Designing a nanobody against nucleoid-associated protein Lbys_0026

Target, nucleoid-associated protein Lbys_0026 from Cytophagales: MFDMMNKMRDMQNKMQEAQEKLGEITAEGESGGGMVKAKVNGKKELLSVVLEPELLKPEDAKITQDLIVAAVNNALRNVEEEAKAEMAKVTDGLLPKIPGFDLDSLFKK

Starting nanobody (numbered sequentially along the chain): QVQLQESGGGLVQAGGSLRLSCAASAALDDRYYMGWYRQAPGKERAAAAAALSESLRYAADSVKGRFTISRDNAKNTVYLQMNSLKPEDTAVYYCAAIDLSTGRPEYWGQGTQVTVSS

Modelled complex:
């Protein structure tokens, strides 16, 4: 017979392992048609920002700041999708059929 | 709501020039900038050029030096001057208004076909 307590413990362990490995997942985002490119990891850490040199003028500071924010937020959105896909792979095959369970809840904003 | 209308597309021989226009139905506030995207047959829509401010302009590497974007604020219009056209520039060209804070196009034109014959 199915042992629910052991299955739930195994799922908790797999989810913790997946969360620890989130730092290995990366994604990029861009803004301004590619003038700003940002890279983040699955732990939501910003790894890099690359700017086109034309953005390094003081008179464009506000626009440049807005473009950086947009690129970083796009990268964060992209990595969230990648992390969801990776979490689904890690838990697939052992995940019990629980009505109302939603893997999306693992990634809080 | 803001509507964008492209014009100026057509058939042109390689090495030729074409000027696209995009008129906005109302002045866009400073949250937005205008630009041009293009979609070649079998390809995804991609940014070609944008005017982020009066002095700050973007052009994709594939068109840099050949395409120039400009603005007429009195007419709420942006232009794309396309010179030295190549057959690979053949695409539907879309005008877009892009939200600076999200980096995503919020308004699109209907598109205008540009065909460059060899």
């Amino acid at each position: 017979m199915f042992d629910m307590m052991n299955k739930m413990r195994d799922m908790q362990n797999k989810m913790q392992e997946a969360q620890e490995k989130l730092g290995e997942i990366t994604a990029e985002g861009e803004s301004g048609g590619g003038m700003v490119k940002a890279k983040v990891n699955g732990k939501k850490e910003l790894l890099s920002v690359v700017l086109e040199p034309e953005l390094l003028k003081p008179e464009d500071a506000k626009i440049t700041q807005d473009l950086i924010v947009a690129a970083v937020n796009n990268a964060l959105r992209n990595v969230e999708e990648e992390a969801k896909a990776e979490m689904a792979k890690v838990t697939d095959g052992l995940l019990p059929k629980i009505p109302g369970f939603d893997l999306d809840s693992l990634f809080k904003k | 709501q803001v509507q964008l209308q492209e014009s100026g597309g057509g058939l042109v021989q390689a090495g030729g020039s074409l000027r696209l226009s995009c008129a906005a139905s109302a002045a866009l506030d400073d949250r937005y900038y205008m630009g041009w995207y293009r979609q070649a047959p079998g390809k995804e829509r991609a940014a070609a050029a944008a005017a982020l401010s009066e002095s700050l302009r973007y052009a994709a590497d594939s068109v840099k030096g050949r395409f120039t974007i400009s603005r007429d604020n009195a007419k709420n219009t942006v232009y794309l001057q396309m010179n030295s056209l190549k057959p690979e520039d053949t695409a539907v060209y879309y005008c877009a208004a892009i939200d600076l804070s999200t980096g995503r196009p919020e308004y699109w034109g209907q598109g205008t076909q540009v065909t460059v014959s060899s």

All structures and outcomes here are computed, with each effect judged from a predicted model of the interface and none measured.

1. Leu52Ile/Ser101Met ranked about the same as the starting design. In the binder's CDR2, Leu52 had packed against the target's Met35, Ile63 and Leu67, whereas isoleucine kept Met35 and traded the other two for Gly32. In CDR3, Ser101 had only grazed target Ala70, while the longer methionine reached Asp66. The changes may have offset each other, and neither was kept.

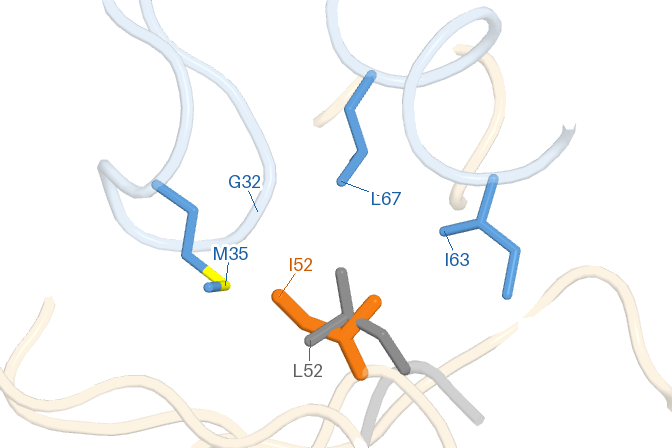
Leu52Ile near target Gly32, Met35, Ile63 and Leu67, with the old side chain in gray, the new one in orange and target residues in blue. In every panel, a dashed line is a polar contact in that particular model; the text counts only contacts that most of the models share.

2. Leu100Thr made no real difference to the modelled interface. This CDR3 position went from packing on target Leu67 to packing on Ile63, one helical turn away. A large hydrophobic side chain did not seem essential here, and the starting design stayed in place.

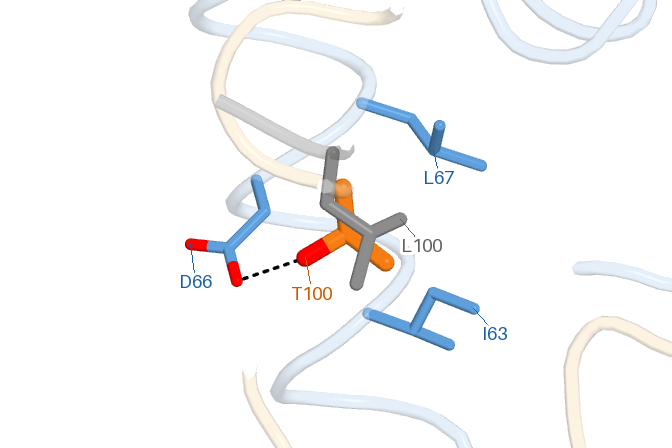
Leu100Thr with target Ile63, Asp66 and Leu67.

3. Leu56Tyr was a predicted loss. The CDR2 leucine had sat against the target's Met35, Glu54, Leu55 and Asp60. The mutant had no reliable pose, so its contacts could not be read, but a rigid aromatic ring may be too bulky for that spot. Leucine stayed.

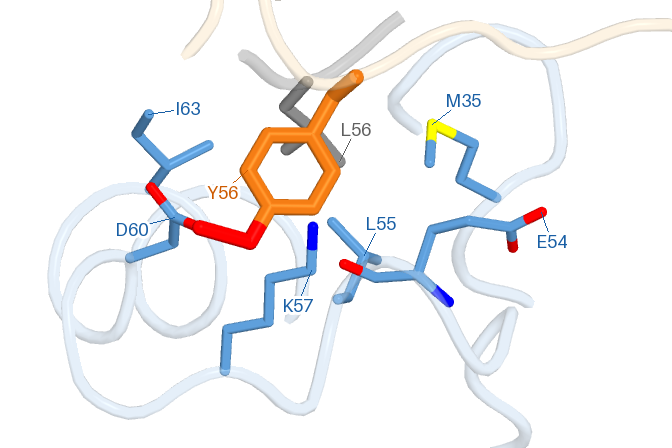
Leu56Tyr among target Met35, Glu54, Leu55, Asp60 and Ile63.

4. With Tyr58His/Thr102Ile, the modelled interface improved. CDR2's Tyr58 had hydrogen bonded to the backbone of target Gly33 and packed on Gly33 and Met35, while the smaller histidine lay against Gly34, Met35 and Glu52. CDR3's Thr102 had made a backbone hydrogen bond to target Asn74, whereas isoleucine only brushed Ala70, Asn74 and Arg77.

Elsewhere, binder Tyr33 and Ala50 settled onto target Gly32, and binder Asp61 formed a salt bridge with target Lys37. That suggests a closer fit around the glycine loop, though neither mutation can be credited individually. Both were carried forward.

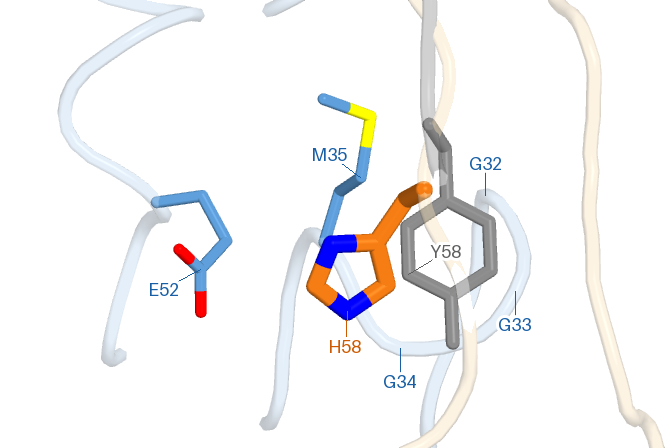
Tyr58His beside the target stretch from Gly32 to Met35, and Glu52.

5. Ser101Val ranked better than the best design so far. Serine had by now been resting on target Asp66. Valine kept that contact, added Val69 and made a backbone-to-backbone hydrogen bond with Ala70, while binder Leu52 picked up target Ile63. A compact, branched hydrophobic group probably suits this face of the helix, and it was retained.

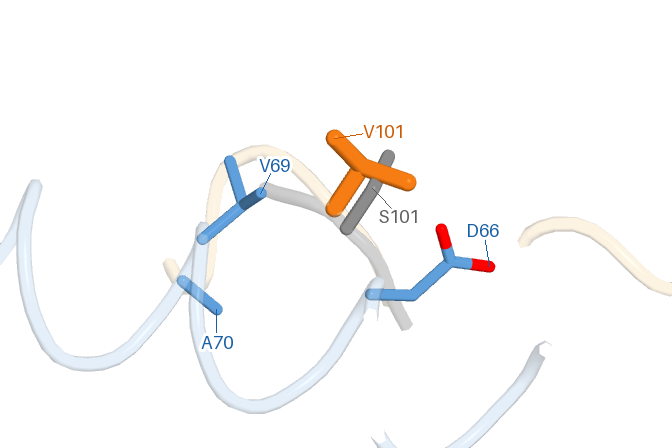
Ser101Val with target Asp66, Val69 and Ala70.

6. Ser55Arg brought a predicted gain. The CDR2 serine had no consistent partner, whereas arginine formed a salt bridge with target Asp60. It also came close to the like-charged Lys57, and binder Leu56 lost target Met35. Positive charge plausibly suits a target loop carrying both Glu59 and Asp60, and this mutant became the best design so far.

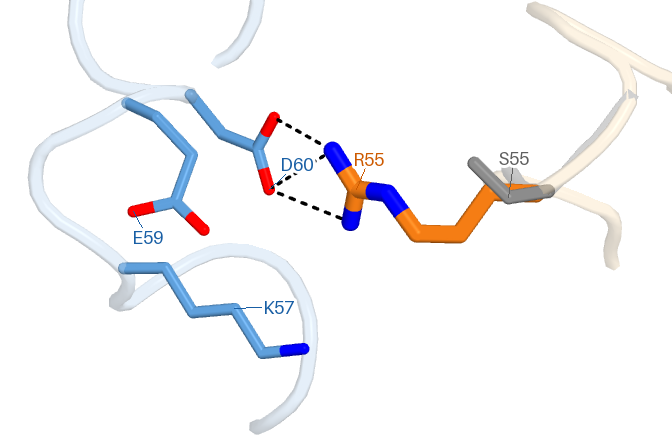
Ser55Arg near target Lys57, Glu59 and Asp60.

7. The modelled interface deteriorated with Arg55Leu. The salt bridge to target Asp60 disappeared, and leucine found no lasting contact in its place. Relief from the nearby Lys57 and the return of binder Leu56 to target Met35 apparently did not compensate, so arginine stayed.

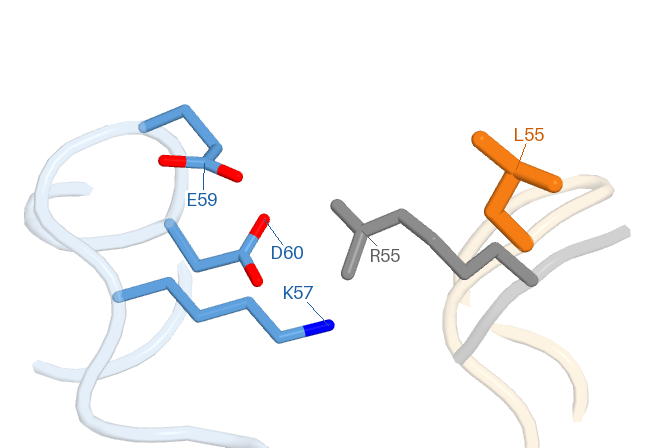
Arg55Leu near target Lys57, Glu59 and Asp60.

8. Arg55Tyr ranked worse. Like leucine, tyrosine gave up the link to target Asp60 and made no stable contact, while binder Leu56 regained target Met35. A large neutral side chain seems a poor substitute for a charged one here, even with a hydroxyl. It was dropped.

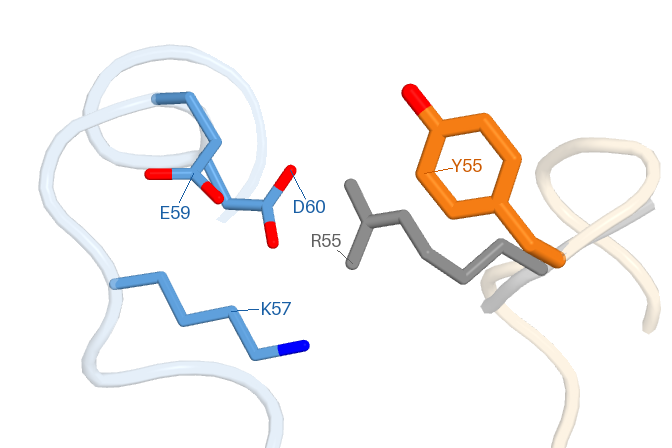
Arg55Tyr near target Lys57, Glu59 and Asp60.

9. Arg55Leu/Arg104Tyr produced a large predicted loss. It removed both the arginine paired with target Asp60 and the CDR3 arginine that had packed against target Arg77 despite their shared charge. No dependable pose emerged. The loss exceeded that of Arg55Leu alone, suggesting that the second mutation added to the damage, and both were discarded.

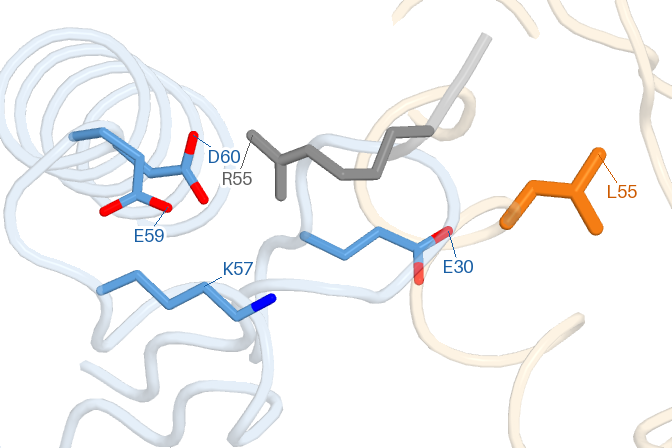
Arg55Leu with target Glu30, Lys57, Glu59 and Asp60, the mutant overlaid on the earlier design's pose.

10. Leu100Thr/Pro105Ala improved the modelled interface. Leu100 had been packing on the target's Ile63, Asp66 and Leu67, while threonine only skimmed these and Ala70. CDR3 position 105 had no steady contact as either proline or alanine. The gains appeared elsewhere, with binder Ala47 on target Gly33, binder Leu52 on target Met35 and binder Val101 on target Val69.

Trimming one side chain and freeing the backbone from proline's ring may have let CDR3 settle differently. Leu100Thr alone had been neutral, but in an earlier background, so the credit cannot be divided. Both mutations were kept.

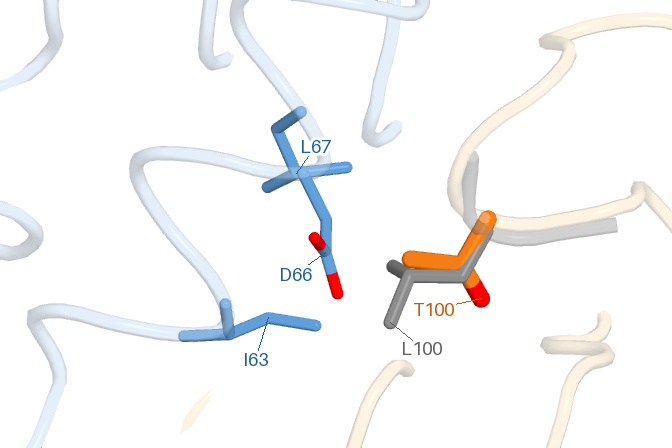
Leu100Thr against target Ile63, Asp66 and Leu67.

11. Ile102Pro ranked far worse. By this stage the backbone of Ile102 was hydrogen bonding to target Asn73 and Arg77, whereas proline only packed on Val69. Binder Val101 also lost target Asp66 and binder Ala50 lost target Gly32, although Leu56 and Thr100 in the binder gained some packing. Proline has no amide hydrogen and restricts the backbone, which likely upset the loop's fit to the helix. Isoleucine remained.

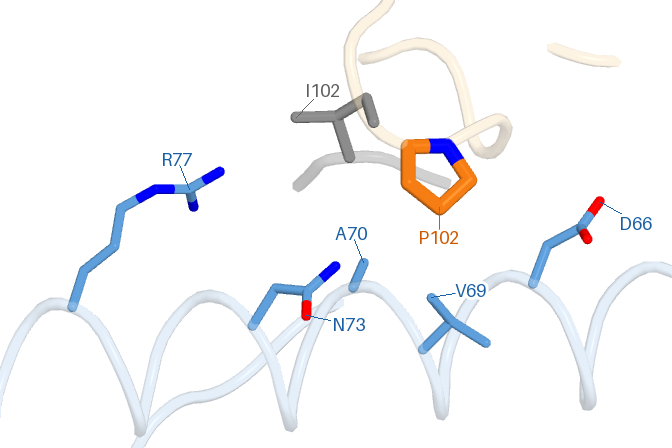
Ile102Pro along target Val69, Ala70, Asn73 and Arg77.

12. Thr100Gln left the ranking essentially unchanged. Where threonine had made only glancing contacts, glutamine packed on target Ile63 and Asp66 and hydrogen bonded to Asp66. Binder Tyr33 also reached target Leu67. The extra contacts do not explain the flat result, and threonine was kept.

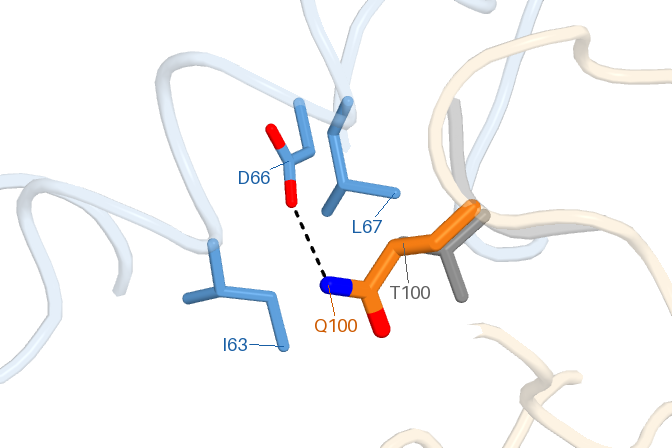
Thr100Gln against target Ile63, Asp66 and Leu67.

13. Ala50Ile made the modelled interface deteriorate. The CDR2 alanine had rested on target Gly32, and isoleucine covered Gly33 as well. However, binder Tyr33, Leu52 and His58 lost their contacts with target Gly32, Met35 and Gly34, respectively. Glycines allow a very close approach, so the larger side chain probably propped the surfaces apart. Alanine stayed.

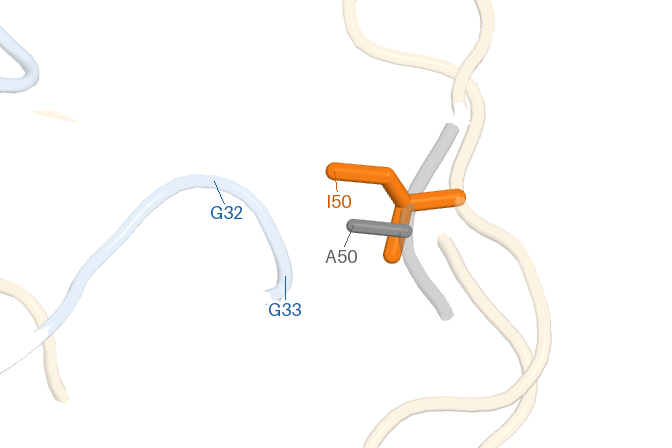
Ala50Ile against target Gly32 and Gly33.

14. For Leu56Tyr/His58Glu, the predicted loss was large. Leu56 had packed on target Leu55, Asp60 and Ile63, and His58 on target Gly34, Met35 and Glu52. The mutant could not be placed with confidence. Tyrosine at 56 had already fared poorly in an earlier design, and a glutamate at 58 might be repelled by target Glu52, though it was never tested alone. Neither was adopted.

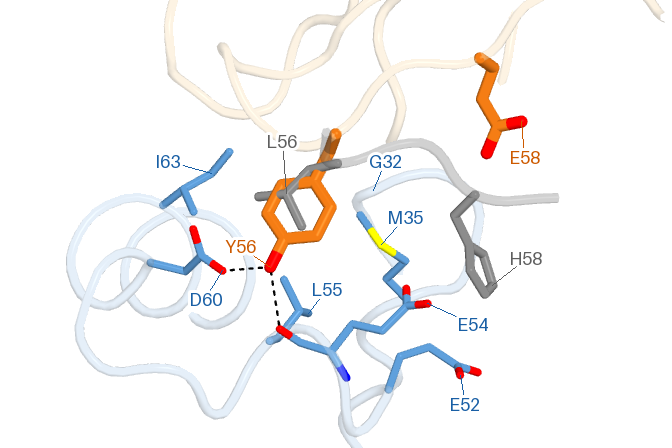
Leu56Tyr/His58Glu with target Met35, Glu52, Leu55, Asp60 and Ile63.

15. Gly103Asp ranked far below the best design so far. The CDR3 glycine had made a backbone hydrogen bond to target Asn74, but aspartate instead packed on Ser31 and bonded to the backbone of Gly32. Binder Ala47 and Ala50 came off the glycine loop, and binder Asp61 lost its salt bridge to target Lys37. Some new packing by binder Leu56 and Thr100 did not rescue it. The position may need glycine's small size or backbone freedom, and glycine was retained.

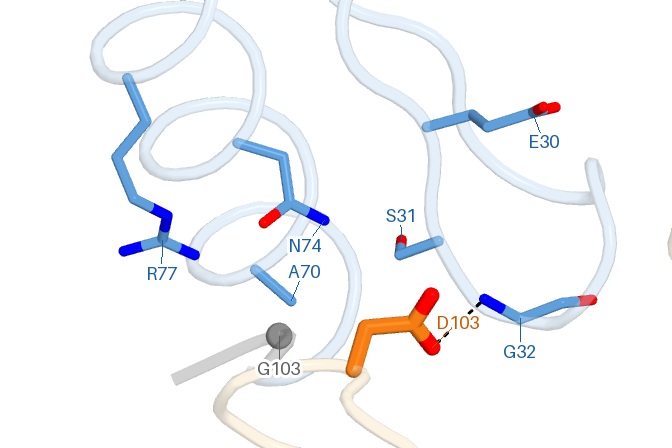
Gly103Asp with target Ser31, Gly32, Asn74 and Arg77.

16. Arg55Lys was neutral in the prediction. Lysine lacked arginine's salt bridge to target Asp60 and had no persistent contact, while binder Leu56 regained target Met35. Leucine and tyrosine had shown the same pattern yet ranked worse, so contacts alone do not explain this. Positive charge near the acidic loop may matter more than one particular salt bridge. Arginine stayed.

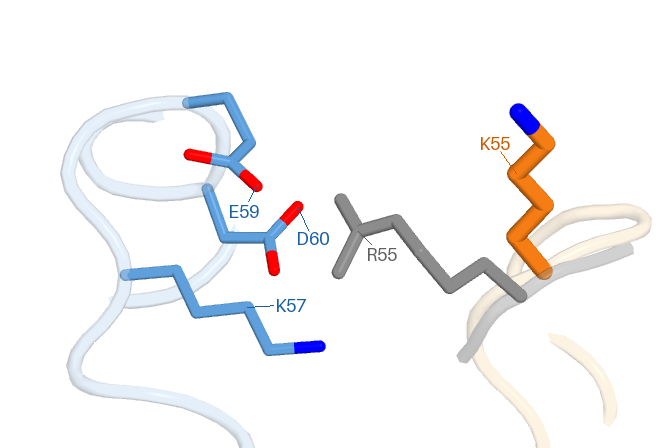
Arg55Lys near target Lys57, Glu59 and Asp60.

17. Arg55Ser/Val101Ser, which undid two earlier mutations, gave a predicted loss. Ser55 had no counterpart to the salt bridge with target Asp60. Ser101 still packed on target Asp66 and bonded to Ala70, but lost valine's packing on Val69 and its backbone hydrogen bond to Asn73. Binder Ile102 lost Asn73 too, while binder Leu52 gained target Gly32. This agreed with the separate gains from Arg55 and Val101, both of which stayed.

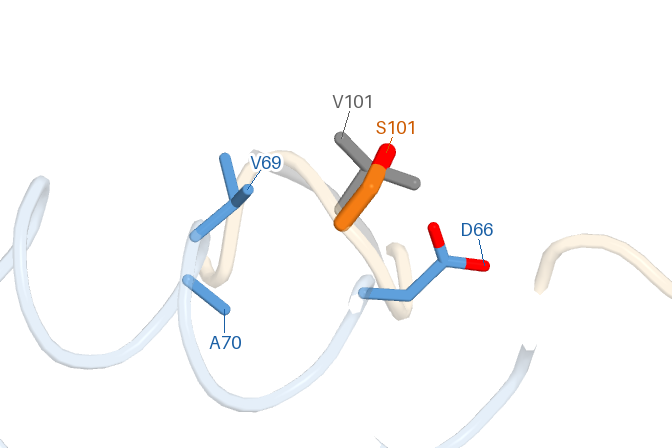
Val101Ser with target Asp66, Val69 and Ala70.

18. On its own, Arg104Tyr ranked worse. Tyrosine still packed on target Arg77 and removed the like-charge pairing, which might look helpful. Yet binder Val101 lost target Val69, and both Val101 and Ile102 lost their backbone hydrogen bonds to target Asn73, with only a contact between binder Leu52 and target Gly32 gained. Arginine may help hold CDR3 in position, and it was kept.

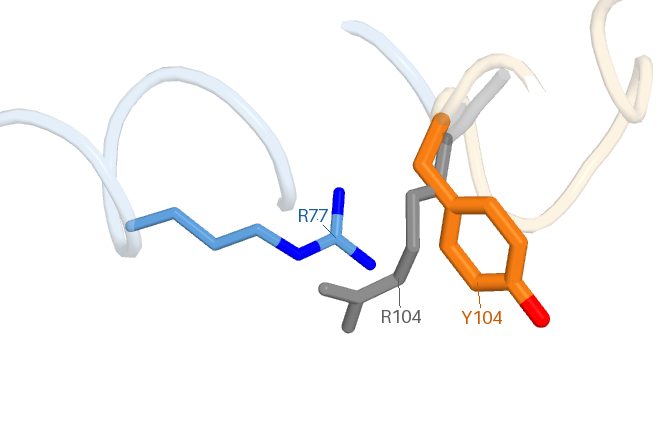
Arg104Tyr beside target Arg77.

19. With Leu56Val, the modelled interface held roughly level. Valine kept leucine's contact with target Ile63 and exchanged Leu55 and Asp60 for Met35, while binder Leu52 lost target Met35 and Ile63. A smaller aliphatic residue thus seemed tolerable where tyrosine was not, but it offered no advantage and was not taken up.

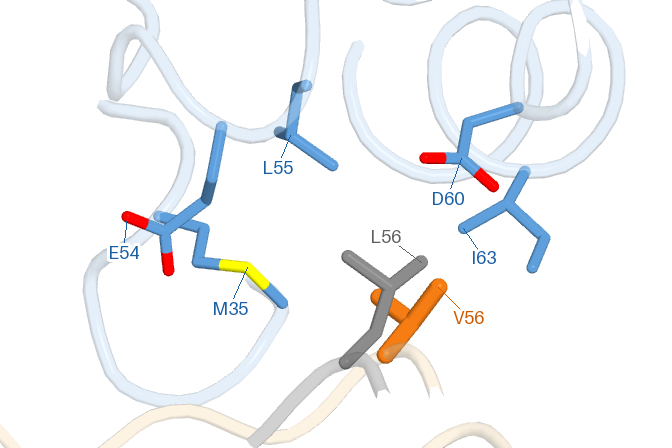
Leu56Val among target Met35, Leu55, Asp60 and Ile63.

The best design overall was mutant 10, carrying Ser55Arg/Tyr58His/Leu100Thr/Ser101Val/Thr102Ile/Pro105Ala. It ranked far better than the start, and its predicted interface was moderately confident.

Final sequence: QVQLQESGGGLVQAGGSLRLSCAASAALDDRYYMGWYRQAPGKERAAAAAALSERLRHAADSVKGRFTISRDNAKNTVYLQMNSLKPEDTAVYYCAAIDTVIGRAEYWGQGTQVTVSS

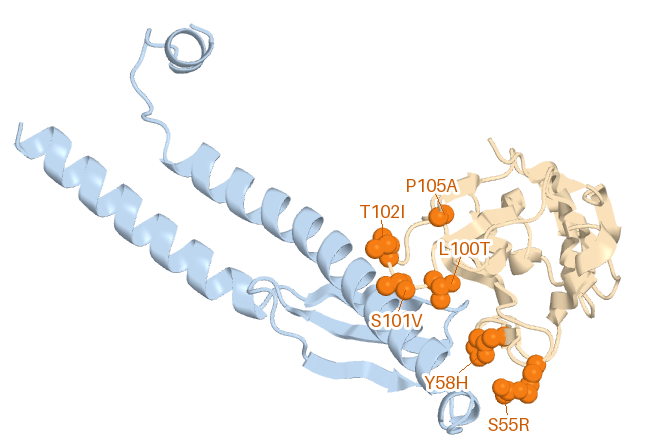
The whole final complex, with the target in pale blue, the binder in pale orange and side chains that differ from the start as orange spheres.

Against this target, the predictions favor a close fit to the glycine loop from Gly32 to Gly34, made by binder Tyr33, Ala47, Ala50 and His58, with position 50 kept small. Beside it, they favor aliphatic residues at binder positions 52 and 56 to cover target Met35, Leu55, Ile63 and Leu67. Binder position 55 does best with a positive charge near target Asp60, either arginine or lysine. Framework residues Asp61 and Lys64 add modelled salt bridges to target Lys37 and Glu52, though neither was varied.

Along the target helix from Asp66 to Arg77, the predictions favor a CDR3 that can hydrogen bond through its backbone: valine at 101 packing on Val69, a residue such as isoleucine at 102 that leaves the backbone available, glycine at 103 and arginine at 104. Binder position 100 is more forgiving. The changes to avoid in the binder are extra bulk at 50, an uncharged residue at 55, tyrosine at 56 or 104, proline at 102 and aspartate at 103.